Student: What surface does this 82-residue minibinder cover on its target, a DUF3617 domain-containing protein from Massilia?

The target sequence is: MLAGACGMAAASPDDDKLRLLSCDMPSAAGRKEAVDWFNATAQILERDAGHRIAGPIRLGKACLQDVTVAGGFGLVMVQGDICNTRLEDFTDALAAAGTPLGTEAEASRPEVVLGMQGANRGYQVTRGRMDPRTGKFQPGATPYAFTCMAAEGGPQ

The starting binder is: MVKDVKLSYDPERELVRITYRDKKGRRRVIEINPNDGSYNIEDVKDPEPVARLILRIASVFGIERVEKGEVPPLLIKVLNNL

Tutor: It covers a face made of strands and their adjoining loops. The binder's first and third helices lie over the target's hydrophobic F73, L75, M77, M130 and M149, with polar target residues such as R109, Q117 and N120 nearby. All structures and binding effects discussed here are computed, not measured.

Student: What happens in the trial of P49K, in the binder's first helix?

Tutor: It is predicted to improve binding, and the variant becomes the running best. Proline only grazes the target's F73, whereas lysine rests against that ring and hydrogen-bonds to the target backbone at G71. The binder's V78 loses its contact with F73. The gain could come from the new contacts or from replacing proline within a helix.

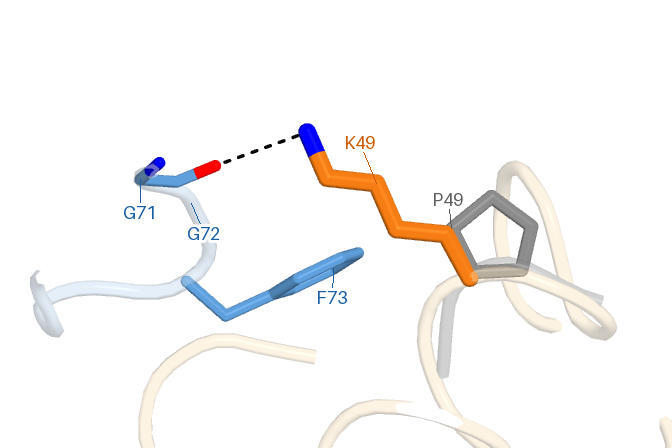
P49K beside target G71, G72 and F73, with the old side chain gray, the new one orange and target residues blue. Only one of the repeated predictions is pictured each time, with dashes for its possible hydrogen bonds; a bond that most other predictions lack is treated as absent in the text.

Student: And N81M, in the third helix?

Tutor: Predicted affinity decreases sharply, so asparagine stays. It lies against the target's F73, and although methionine might seem a natural partner for an aromatic ring, this variant cannot be placed reliably on the target. The site may need a shorter or more polar side chain, but there are no new contacts to judge by.

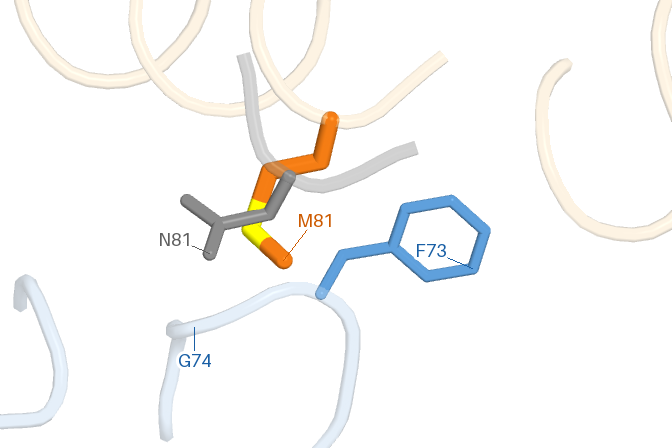
N81M with target F73 and G74.

Student: What does the loop mutation N35D do?

Tutor: It is predicted to impair binding and is dropped. Asparagine only brushes the target's K136, while aspartate forms a salt bridge with it. Elsewhere, the binder's K77 gains contact with target L75 but loses its hydrogen bond to target N120. The salt bridge may not repay that loss and the cost of partly stripping water from the charges.

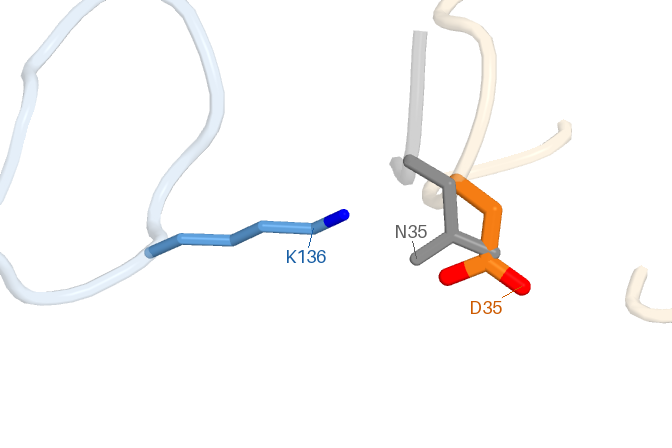
N35D with target K136.

Student: How does F61Q fare, in the first helix?

Tutor: The variant is predicted to bind worse than the running best. Phenylalanine leans on the target's Q117. Glutamine could in principle hydrogen-bond there, but no dependable bound arrangement emerges, so the cause remains uncertain.

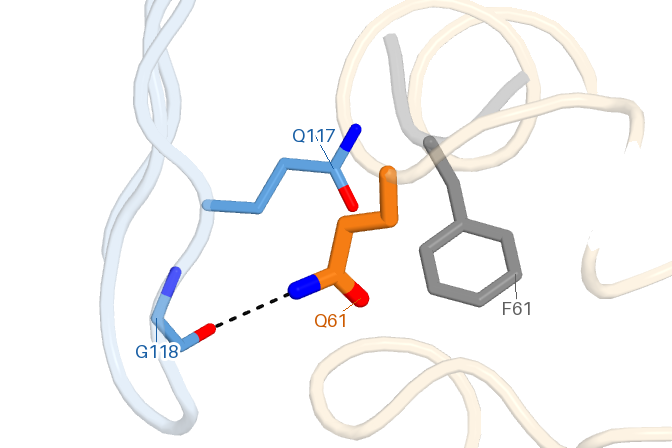
F61Q with target Q117 and G118.

Student: What about I57Y, in the same helix?

Tutor: Predicted affinity decreases, and isoleucine is kept. It touches the target's L75 and M149, whereas tyrosine retains only M149. The binder's L53 also loses target L75, and its R56 and L74 lose target M149. New contacts from binder F61, and a salt bridge from binder E64 to target R109, do not compensate. The larger ring probably disrupts a closely fitted hydrophobic patch.

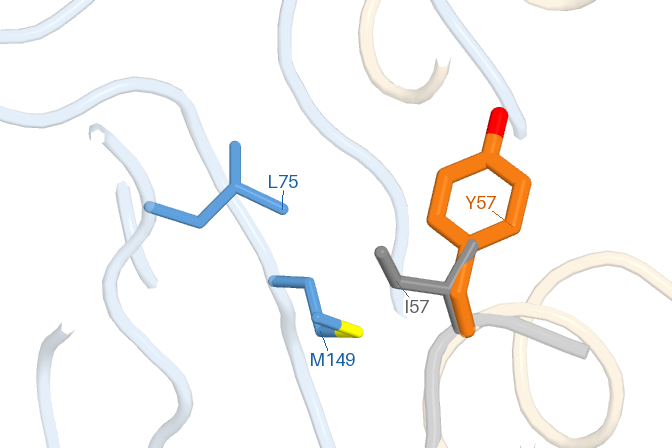
I57Y with target L75 and M149.

Student: What comes of D36W, in a loop?

Tutor: It is predicted to impair binding severely and is not kept. Aspartate has no persistent target contact in the running best, and the tryptophan variant yields no trustworthy complex. The contacts therefore leave this result unexplained.

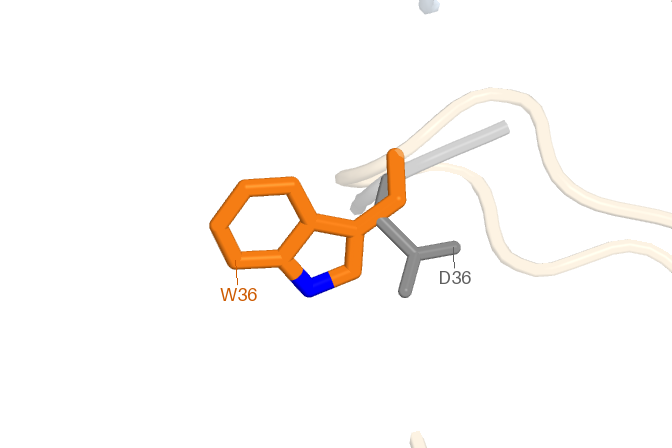
D36W, with no target residue near enough to be drawn.

Student: Back at binder position 49, what does K49I do?

Tutor: Predicted affinity decreases, so lysine remains. Isoleucine cannot make lysine's side-chain hydrogen bond to the target's G71 backbone, and it only skims target F73, much as proline does. Its branching close to the backbone also suits a helix less well, which may contribute.

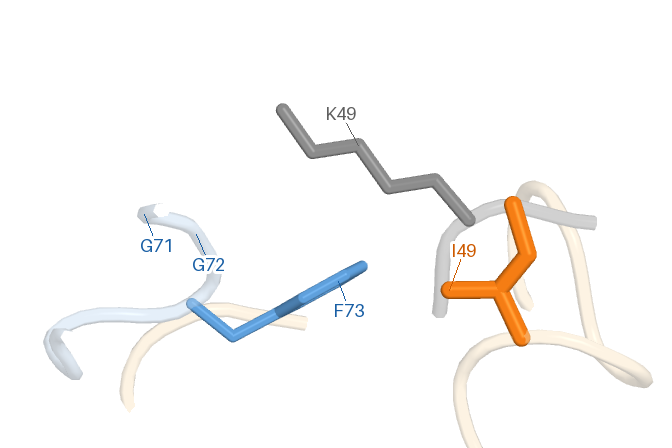
K49I with target G71, G72 and F73.

Student: What happens with F61L?

Tutor: It is predicted to impair binding, so phenylalanine stays. Leucine keeps the contact with the target's Q117, and binder K77 gains one with target L75, so the contacts alone do not explain the drop. Since neither glutamine nor leucine matches phenylalanine, the ring's size or flat shape may matter here.

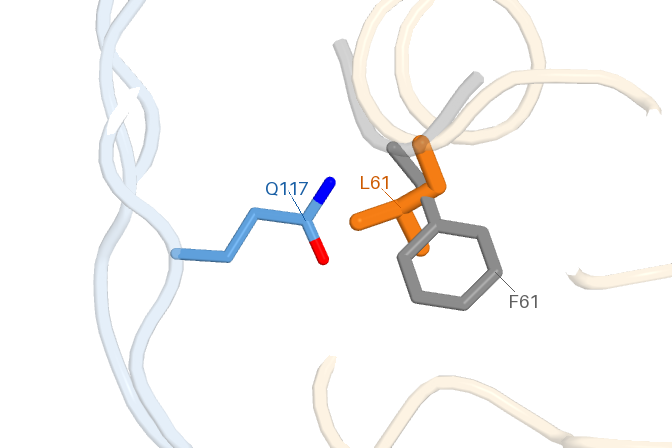
F61L with target Q117.

Student: And V50F, earlier in the first helix?

Tutor: This variant is predicted to bind worse and is set aside. Both side chains contact the target's F73, and the binder's V44 now reaches it too. However, binder R56 loses its hydrogen bond to the backbone of target P132. Making room for the ring may shift the helix at a cost further along.

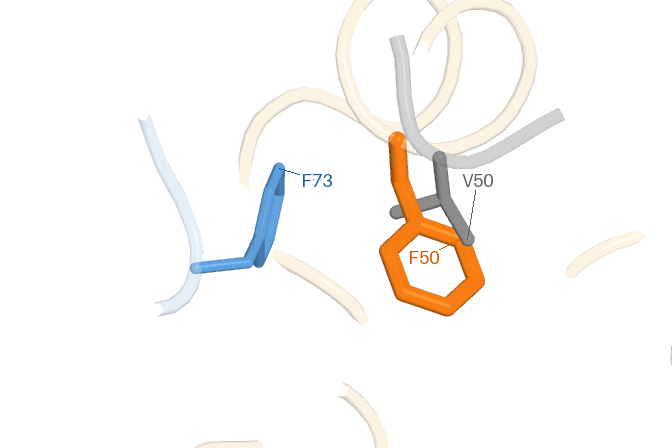
V50F with target F73.

Student: How about V50T at that position?

Tutor: Predicted affinity decreases greatly, and valine stays. Valine sits against the target's F73, while the threonine variant has no reliable placement. Threonine is nearly the same shape but swaps a methyl for a hydroxyl. Together with the phenylalanine trial, this suggests that the position needs to be both compact and nonpolar.

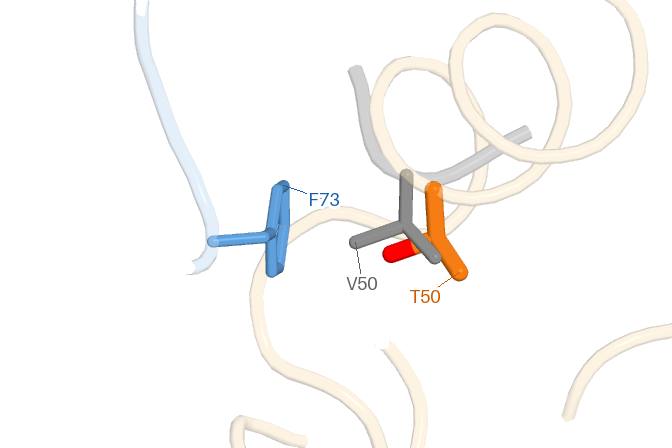
V50T with target F73.

Student: What happens with the loop mutation P34R?

Tutor: It is predicted to improve binding greatly, and it joins P49K in the running best. Proline scarcely reaches the target's T134 and K136. Arginine lies along K136, which also gains a salt bridge to the binder's E14. Although arginine and lysine are both positive, their long stems can pack together, and E14 may offset the charge.

Elsewhere, binder K77 and V78 gain contacts with target L75 and F73, respectively, while binder L53, R56 and K77 lose those with target L75, M149 and N120. The benefit may thus involve a wider resettling of the interface.

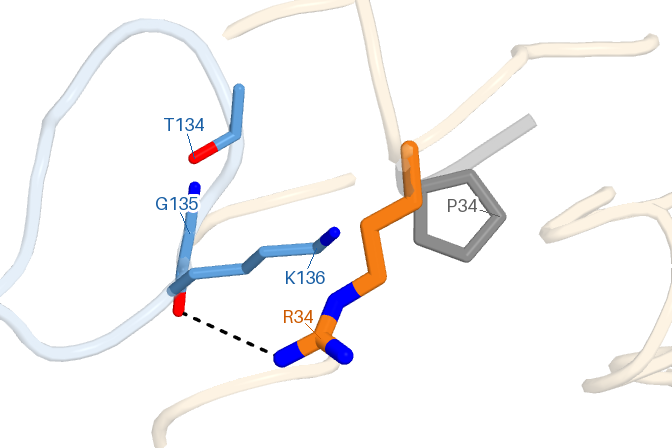
P34R with target T134, G135 and K136.

Student: What does V60F do, in the first helix?

Tutor: Predicted affinity increases, so this mutation is carried forward too. Valine touches the target's M149, and its backbone hydrogen-bonds to target R109 and Q117. Phenylalanine keeps these contacts, spreads across target Q117, G122, Y123, Q124 and T147, and adds a backbone hydrogen bond to Q124. Because glycine has no side chain, G122 plausibly leaves a hollow in the strand surface that a ring fills better than valine. The binder's K77 loses its contact with target L75.

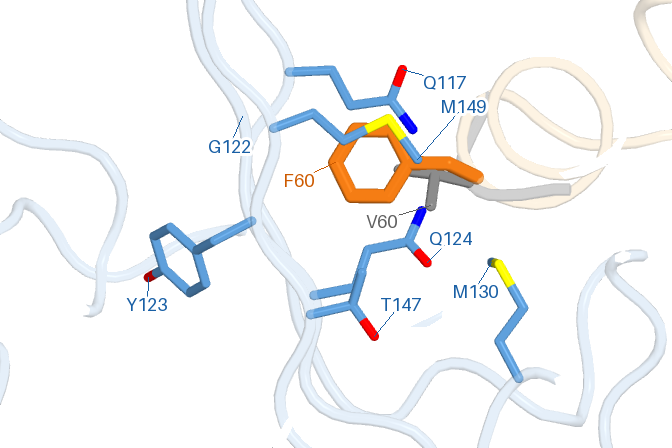
V60F with target Q117, G122, Y123, Q124, M130, T147 and M149.

Student: And R65I, in the second helix?

Tutor: It is predicted to impair binding, so arginine stays. Arginine makes only glancing contact with the target's Q117, while isoleucine settles against target S108 and R109. Binder F61 gains contact with Q117, but the backbone of binder D36 loses a hydrogen bond to target R133. That loss, or the removal of a charge, may outweigh the added packing.

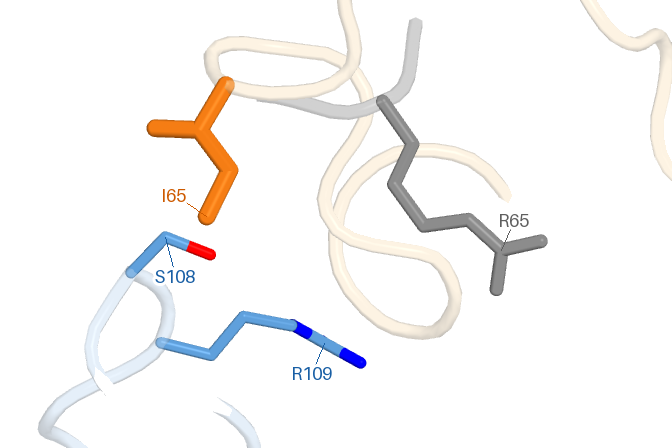
R65I with target S108 and R109, the old binder overlaid on the new pose.

Student: Returning to binder position 36, how does D36M fare?

Tutor: Predicted affinity is essentially unchanged, and the running best keeps aspartate. Methionine trades a backbone hydrogen bond to the target's R133 for packing against it. Meanwhile, binder R52 has its positive charge close to R133, and binder K49 loses its hydrogen bond to target G71. These effects may cancel. Methionine seems better tolerated than bulky tryptophan, though the two trials start from different designs.

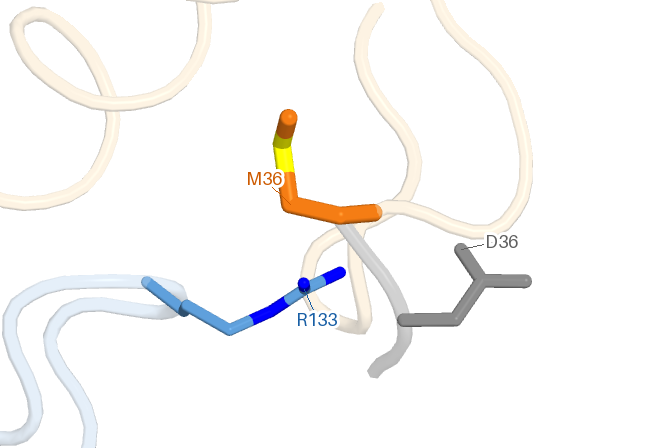
D36M with target R133.

Student: What about R34L?

Tutor: The variant is predicted to bind worse, and arginine is retained. Where arginine lies along the target's K136, leucine hardly reaches that residue or T134. The salt bridge from binder E14 to K136 disappears, as do the contacts of binder D36 with target R133 and binder L53 with target M77. Binder L53 and R56 regain target L75 and the P132 hydrogen bond, respectively, but apparently that is not enough. Arginine seems to support a polar network that neither proline nor leucine sustains.

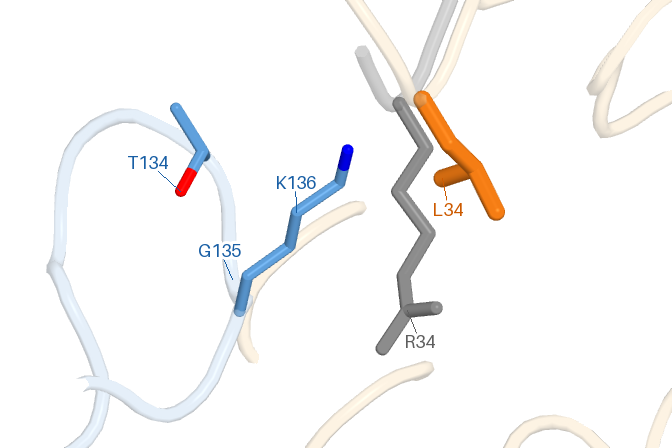
R34L with target T134, G135 and K136.

Student: What does K49A do?

Tutor: It is predicted to bind about as well as the running best, which keeps lysine. Alanine gives up both the hydrogen bond to target G71 and the contact with target F73, so those appear dispensable, at least in this design. Helix preference may explain the position better: lysine and alanine both suit helices, isoleucine less so, and proline generally poorly.

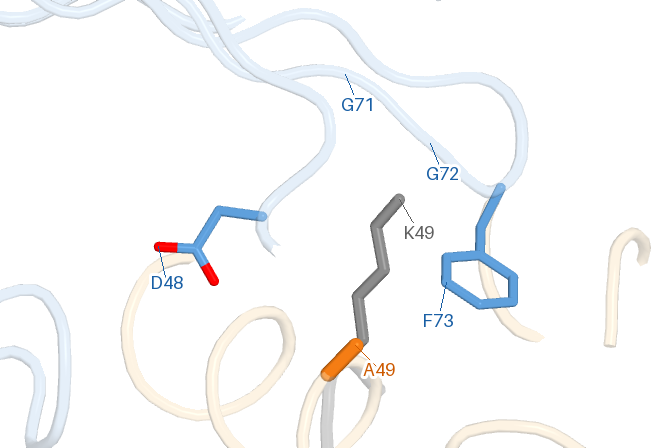
K49A with target D48, G71, G72 and F73.

Student: Which design comes out best overall?

Tutor: The one combining P34R, P49K and V60F, which is predicted to bind far better than the start and has a confidently modelled interface.

Its sequence is: MVKDVKLSYDPERELVRITYRDKKGRRRVIEINRNDGSYNIEDVKDPEKVARLILRIASFFGIERVEKGEVPPLLIKVLNNL

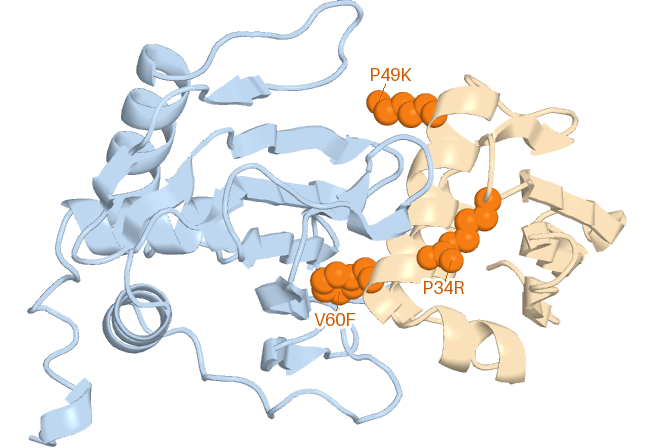
The whole final complex, with the target pale blue, the binder pale orange and side chains that differ from the start as orange spheres.

Student: So what does this target want from a binder?

Tutor: The predictions favor closely fitted hydrophobic side chains over the target's F73, L75, M77 and M149, supplied by the binder's V50, L53, I57, L74, V78 and L82. Binder position 50 does best small and nonpolar, and 57 prefers isoleucine to tyrosine, whereas 60 has room for an aromatic ring over target G122. Phenylalanine is preferred at binder position 61, and asparagine at 81.

Around that core, the binder's R56 and S59 meet the target's M130 and nearby residues, though no trial varies them. The predictions favor arginine at binder position 34, with binder E14 pairing with target K136, and a helix-friendly residue at 49. They argue against a polar group at 50, rings at 50 or 57, tryptophan at 36 and methionine at 81. An added contact, like those at 35 and 65, needs weighing against what the rest of the interface gives up.